Designing a small helical binder for a phage Holliday junction resolvase

The target is a Holliday junction resolvase from an unclassified Caudoviricetes phage, an enzyme of the kind that cuts four-way DNA junctions. The sequence used may be a single domain of it.

Target sequence: MNGKGFEKLIKESCVLQGVDITRLFDAGSYVGGEQTGTGRRFTTKNICDFILFDEGKIVFVEAKHRKQSITFESITQRKGLQKKYEASSQGKLLDCGLLVWFGNVEQCWWVHVGALDELQFITGKKSFNAKDCMKLSEEHPALCMLVDQYVPTGKRAMKLDMKTFVFDC

The site includes the target's N104 to Q107, a helical patch from A130 to E138, and a mostly looped stretch from L146 to D168. The binder has 66 residues in two helices, and at the outset the modeling cannot place it reliably on the target.

Starting binder: MSLREELEEIRGELYEVLEEIEEAKERGASDEELEELKEEKERIREERIQVDEMMVEEVDEKERRQ

The predicted pose of the binder on its target:
């Protein structure tokens, strides 16, 4: 499964469970239908990939797909998501975080935006993996949660439980 | 049974309890019935977490041998 496949899985899992989902696309700048002659393209970067809404709660989600680990530097939406979360009265109606797929263990982790500083602290590394998420989850389950996977009866395609990690606490 | 086969069984059990919870909500089930179903879901999730921990250990060991 690749990054676009992971995004499709998130969308399909939300539709199956009745979680409202909006995909945010970066605004491209095409003028006249062709790229500019110098190869320059202007794109307005969105805060994240998805906005989820269910049971009166809004969640901003950045989706990341990796084989084994993700570098903190590669999470370019981190500052924007942190600012959004701070503006939300500390998550009463609005949460922010990442859904990270680790292909080597076939696991999806919810990583709250507030978990990133803690992961850097406890690992002392430039990146984190599924084992690091599991350790954080044991001590701070609100910051990091393994997303359940299930297979609907009569289907072979796995789905994510999109309701448990943020909405059904 | 392999760890992946155990996970697939647990994923099927999780689906069944998720369906029961949604059906109970649609029936207007009591808070007590919903809480019992959520407790069953949590027991299944605890089994899943143990298997996922073994999966992480298995993958970590293989990568160290390479």
């Amino acid at each position: 499964m690749n990054g676009k496949g992971f995004e499709k899985l998130i969308k399909e899992s939300c539709v199956l469970q009745g979680v409202d989902i909006t995909r945010l696309f970066d605004a491209g700048s095409y003028v006249g239908g062709e790229q500019t002659g110098t190869g320059r393209r202007f794109t307005t970067k969105n805060i994240c990939d998805f906005i989820l809404f269910d049971e009166g709660k809004i969640v901003f989600v950045e989706a990341k797909h990796r084989k084994q680990s993700i570098t903190f530097e590669s999470i370019t939406q981190r500052k924007g998501l942190q600012k959004k979360y701070e503006a939300s009265s500390q998550g009463k109606l609005l949460d922010c975080g990442l859904l990270v797929w680790f292909g080597n263990v076939e696991q999806c982790w919810w990583v709250h935006v507030g978990a990133l500083d803690e992961l850097q602290f406890i690992t002392g590394k430039k990146s984190f993996n599924a084992k690091d998420c599991m350790k954080l989850s044991e001590e701070h389950p609100a910051l990091c949660m393994l997303v359940d996977q299930y297979v609907p009866t009569g289907k072979r395609a796995m789905k994510l439980d999109m309701k448990t990690f943020v909405f059904d606490c | 049974m392999s760890l992946r086969e155990e996970l697939e069984e647990i994923r099927g059990e999780l689906y069944e309890v998720l369906e029961e919870i949604e059906e109970a909500k649609e029936r207007g089930a009591s808070d007590e019935e919903l809480e019992e179903l959520k407790e069953e879901k949590e027991r299944i999730r605890e089994e899943r977490i143990q298997v996922d921990e073994m999966m992480v250990e298995e993958v970590d060991e293989k990568e160290r041998r390479q």

All complexes described here are computer models, and every binding outcome is a prediction drawn from them, not a measurement. Each variant is made from the baseline, the best design so far, and replaces it only if predicted binding improves.

1. What happens with L18E, in the binder's first helix? Result: Predicted binding is reduced, and the starting design remains the baseline. A hydrophobic side chain becomes an acidic one, but neither design settles into a dependable position on the target, so contacts cannot explain the difference.

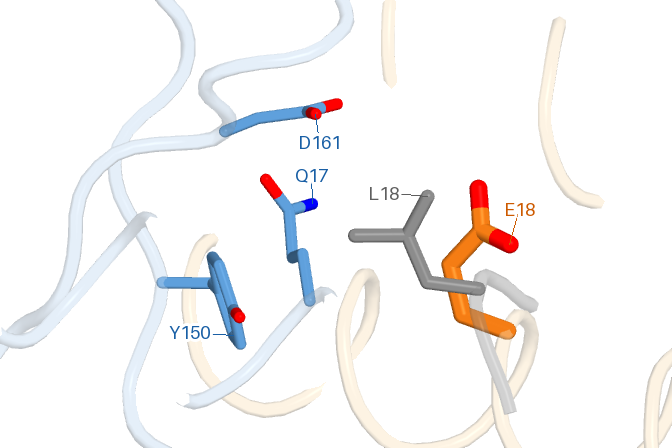
L18E with target residues Q17, Y150 and D161, with the old side chain in gray, the new one in orange and the target's residues in blue. These views use one predicted model apiece and draw its polar contacts as dashes; the text goes by what most predictions agree on, which may be fewer bonds.

2. What does G12Y+Y15G, in the first helix, do? Result: Predicted binding is greatly improved, and this variant becomes the baseline. The binder now has a well-defined placement. Its new Y12 rests against target V151, while G15 lightly brushes target Y150, V151 and T153. Moving the bulky ring back by about one helical turn plausibly clears room for the target loop and supplies a nonpolar contact beside it. Since the mutations arrive together, neither can take the credit alone.

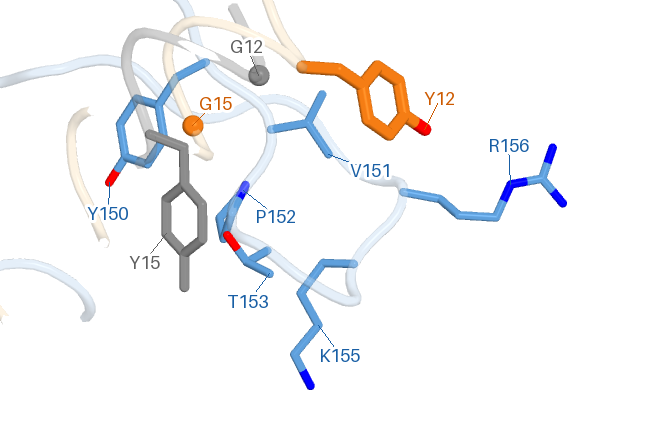
G12Y+Y15G with target residues Y150, V151, P152, T153, K155 and R156.

3. How does R45D, in the second helix, fare? Result: Predicted binding is sharply reduced, and the mutation is dropped. Binder R45 lies against target D148 and forms a salt bridge with it, whereas the variant cannot be placed reliably. The likely cause is that reversing the charge both removes an attraction and sets one acid against another.

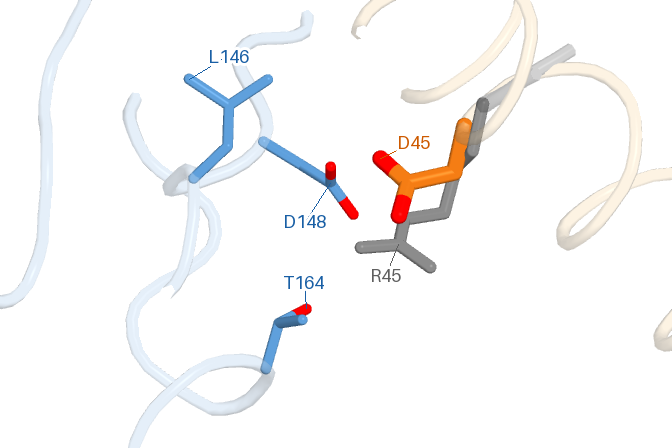
R45D, overlaid on the baseline's pose, with target residues L146, D148 and T164.

4. What follows from R4Y+R11F, both in the first helix? Result: There is a large reduction in predicted binding, so the baseline stands. Both binder arginines form salt bridges with target E106. R11 also hydrogen bonds to target Q149, lies along Q149, Y150 and M158, and makes a backbone-to-backbone hydrogen bond with V151. With the aromatic replacements, no dependable placement remains. Losing both positive charges near E106 may contribute, but the two mutations cannot be separated here.

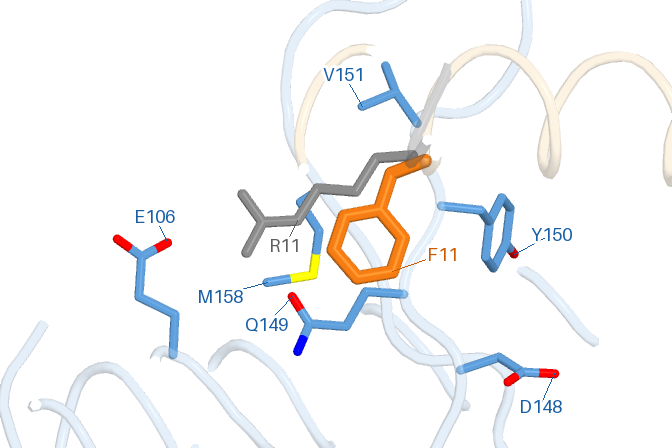
R11F, overlaid on the baseline's pose, with target residues including E106, Q149, Y150 and V151.

5. How does L18I, in the first helix, compare? Result: Predicted binding is reduced, and L18 stays. Leucine and isoleucine both sit against target Y150, so the contacts do not account for the loss. Isoleucine branches closer to the backbone, which may suit the helix or the fit against the ring less well.

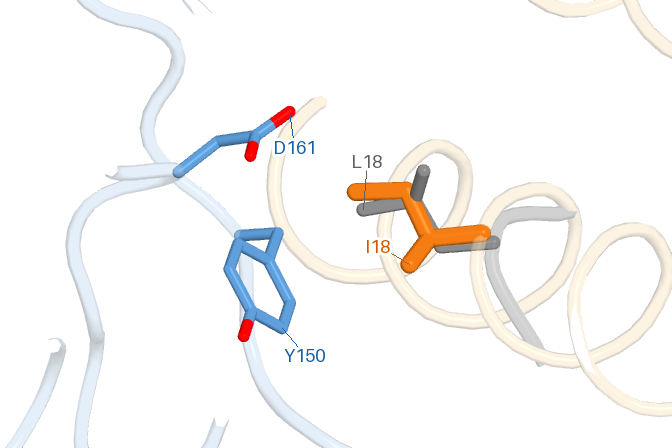
L18I with target residues Y150 and D161.

6. What is the effect of D52S, in the second helix? Result: Predicted binding is improved, giving a new baseline. Binder D52 presses against target Q107 and L146 and has a hydrogen bond to Q107 that involves backbone. Serine keeps that bond and gives up the packing. Elsewhere, binder E63 gains a hydrogen bond to target N104, and binder V56 loses contact with target M134. A small neutral residue may be easier to accommodate than a charge beside the hydrophobic L146.

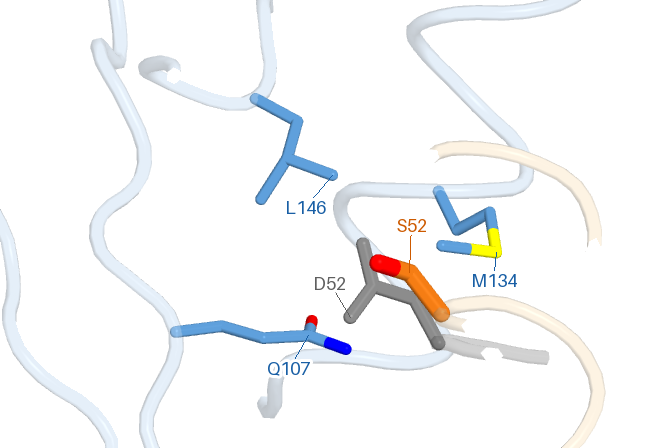
D52S with target residues Q107, M134 and L146.

7. What comes of E20K, in the first helix? Result: Predicted binding is essentially unchanged, and the mutation is not kept. Neither side chain makes lasting contact with the target, which probably explains why the charge reversal is tolerated. A salt bridge appears between binder K41 and target D168, without a clear benefit.

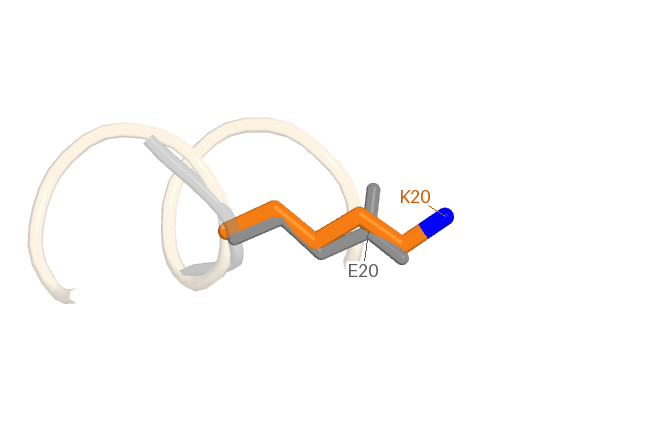
E20K, with no target residue near enough to be drawn.

8. What does E16D+R45N, one mutation in each helix, bring? Result: The pair reduces predicted binding and is set aside. Binder E16 only grazes target T153, and D16 forms a hydrogen bond to it. However, N45 scarcely reaches target D148, giving up the arginine's packing and salt bridge, and binder R11 loses its salt bridge to target E106. Given the R45D outcome, position 45 is the likelier cause, though this variant does not isolate it.

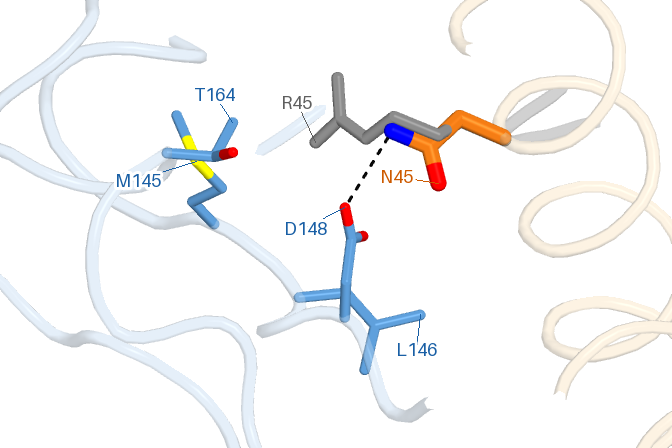
R45N with target residues M145, L146, D148 and T164.

9. How does the model respond to E19Q, in the first helix? Result: Predicted binding stays about level, so the baseline keeps E19. Glutamate and glutamine each lie against target T153 and hydrogen bond to it. That neutral partner appears to need a polar group at the right reach, with or without a charge.

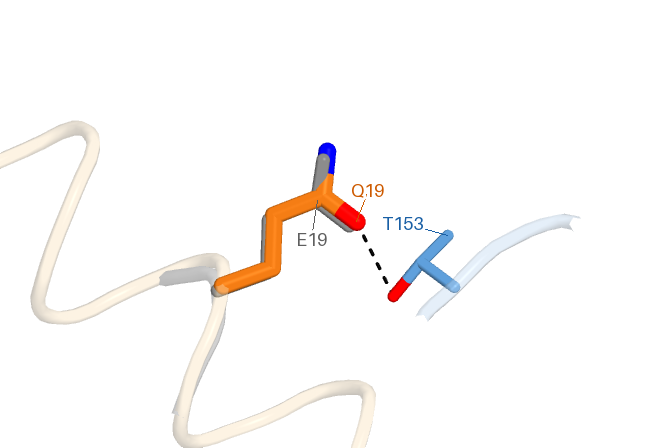
E19Q with target residue T153.

10. What happens with Q50P, in the second helix? Result: Predicted binding is improved, and the variant takes over as the baseline. Neither residue holds a contact with the target. Farther along the helix, binder V56 gains packing against target A130 and M134, while in the first helix R11 loses its salt bridge to target E106. Proline tends to bend a helix, so it may help indirectly by seating V56 on that nonpolar patch.

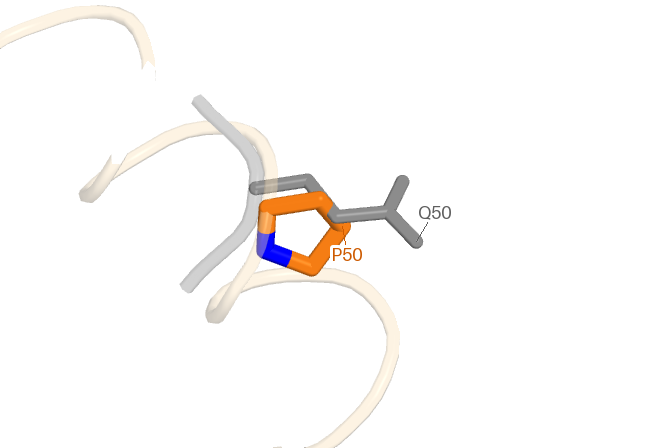
Q50P, with no target residue near enough to be drawn.

11. How does E8K+L18A, in the first helix, perform? Result: Predicted binding is reduced, and neither mutation is carried forward. Binder E8 has only a glancing contact with target V151, and K8 has no persistent one. A18 loses the leucine's contact with target Y150, and binder L14 also comes away from target D148 and Y150. A new hydrogen bond from the backbone of binder G15 to target T153 does not compensate. Thinner hydrophobic packing around Y150 is a plausible cause, although E8K may contribute.

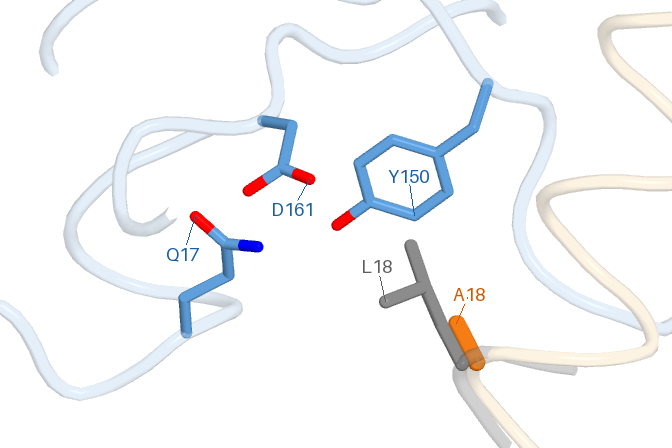
L18A with target residues Q17, Y150 and D161.

12. What does G15L, in the first helix, change? Result: Predicted binding is greatly reduced, and G15 stays. Where glycine only skims the target loop, leucine packs against target V151 and P152. In exchange, binder R11 loses its backbone hydrogen bond with V151, binder Y12 leaves V151, and binder E19 no longer packs against target T153. Binder K25 also ends up near the similarly charged target K163. The added bulk seems to prop the helix away from the loop, consistent with the gain when Y15 was removed in variant 2.

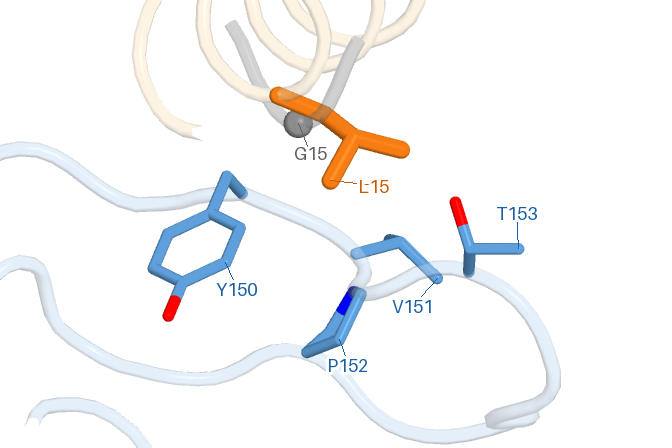
G15L with target residues Y150, V151, P152 and T153.

13. What is the outcome of R11H, in the first helix? Result: Predicted binding is reduced, leaving the baseline in place. Histidine keeps the packing against target Q149 and Y150 and the backbone bond with V151, but lacks the arginine's hydrogen bond to Q149. Binder R48 gains contact with target D148. The missing bond may matter, as may the smaller side chain's fit along the loop.

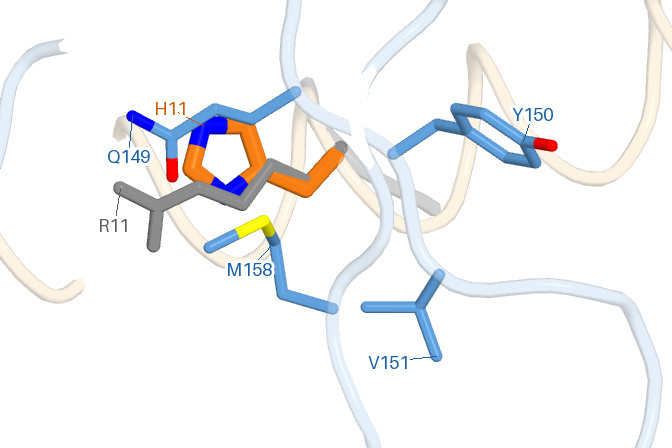
R11H with target residues Q149, Y150, V151 and M158.

14. How does E53P, in the second helix, turn out? Result: A steep reduction in predicted binding rules it out. Binder E53 rests on target M134, although it lies close to the like charge of target E138. Proline removes that charge, yet the variant has no reliable placement. A second proline so near P50, this time at a contact position, probably distorts the helix too much.

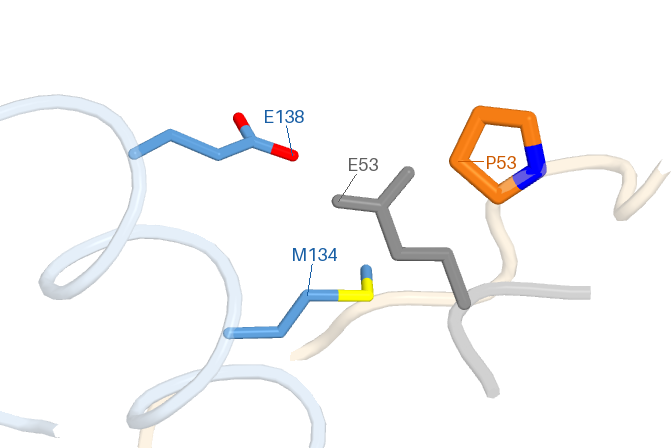
E53P, overlaid on the baseline's pose, with target residues M134 and E138.

15. What results from R11Y+E57V, one mutation in each helix? Result: Predicted binding is roughly unchanged, and the baseline is retained. Binder Y11 preserves the packing against target Q149 and Y150 and the backbone bond with V151, without the hydrogen bond to Q149. Binder V57 trades the glutamate's salt bridge with target K131 for a faint contact with target M134. Neither lost interaction appears indispensable, so the Q149 bond alone may not explain R11H. Tyrosine may fill the space better than histidine, or the two mutations may offset each other.

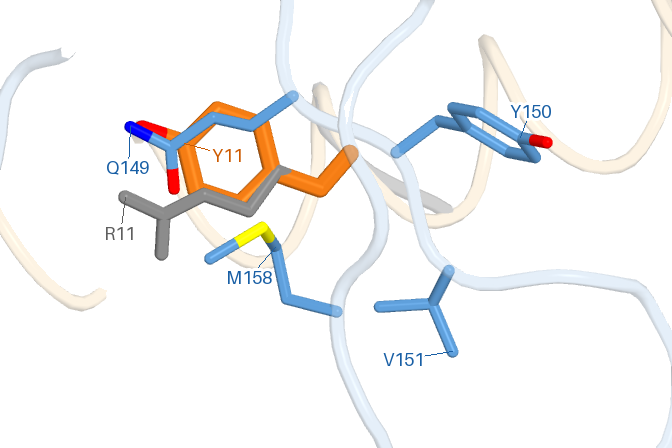
R11Y with target residues Q149, Y150, V151 and M158.

16. What does M55G+D60S, in the second helix, do? Result: Predicted binding is heavily reduced, and the pair is discarded. Binder M55 lightly touches target V105 and Q107, while binder D60 lies against target K131 and forms a salt bridge with it. The variant has no dependable position. Serine cannot make that salt bridge, and glycine tends to loosen a helix, so either or both could be responsible.

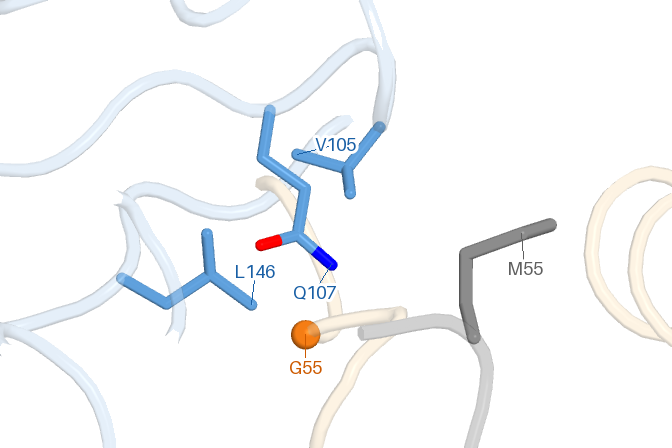
M55G, overlaid on the baseline's pose, with target residues V105, Q107 and L146.

17. What is the effect of E63G, near the end of the second helix? Result: Predicted binding is reduced, so E63 remains. Its hydrogen bond to target N104 disappears, and glycine offers no contact in return. Binder V56 also loses its packing against target A130, as does binder D60 against target K131. This suggests that E63 helps hold the end of the helix in place, through its bond, its preference for helices, or both.

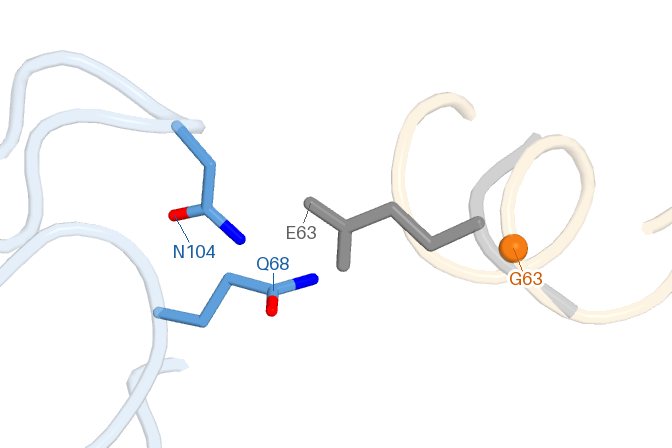
E63G with target residues Q68 and N104.

18. How does R45N+V59Q, in the second helix, compare? Result: Predicted binding is reduced, and the baseline holds. Binder R45 forms salt bridges with target D148 and D168, whereas N45 only brushes D148. Binder Q59 sits against target N104 and V105 just as valine does. The lost charge pairing is the likelier explanation, in line with the other variants at position 45, though a cost from V59Q cannot be excluded.

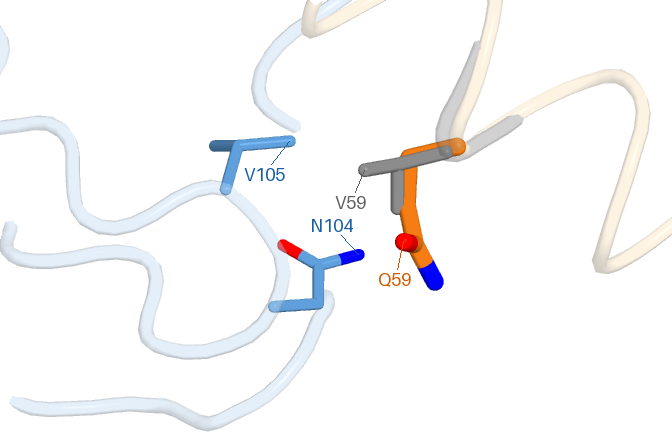
V59Q with target residues N104 and V105.

The best design overall is variant 10, which carries G12Y+Y15G+Q50P+D52S. Its predicted binding is greatly improved over the start, and its interface is modeled with confidence.

Final binder: MSLREELEEIRYELGEVLEEIEEAKERGASDEELEELKEEKERIREERIPVSEMMVEEVDEKERRQ

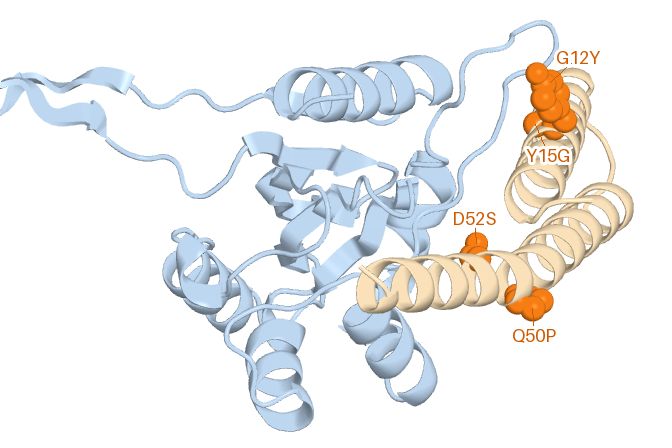
The final complex, with the target in pale blue, the binder in pale orange and the side chains that differ from the start as orange spheres.

The predictions favor a first helix that lies close against the target loop from Q149 to T153. That means glycine at binder position 15, accompanied by Y12 against target V151 and by L14 and L18 against target Y150. Position 11 suits arginine, with tyrosine tolerated alongside E57V, and position 19 accepts glutamate or glutamine to hydrogen bond with target T153.

In the second helix, the models favor a long positive side chain at binder position 45 for target D148 and D168, with binder R48 also pairing with D148. They favor small, neutral S52 beside target Q107, and proline at position 50, which seems to help nonpolar V56 settle against target A130 and M134. The favored design also keeps acidic D60 opposite target K131 and E63 within hydrogen-bonding reach of target N104.

The predictions argue against bulk at binder position 15, an acidic or short neutral residue at 45, histidine at 11, replacing L18 even with isoleucine, adding proline at 53, and glycine at 63. They also disfavor the pairs R4Y+R11F and M55G+D60S, whose individual costs remain unresolved.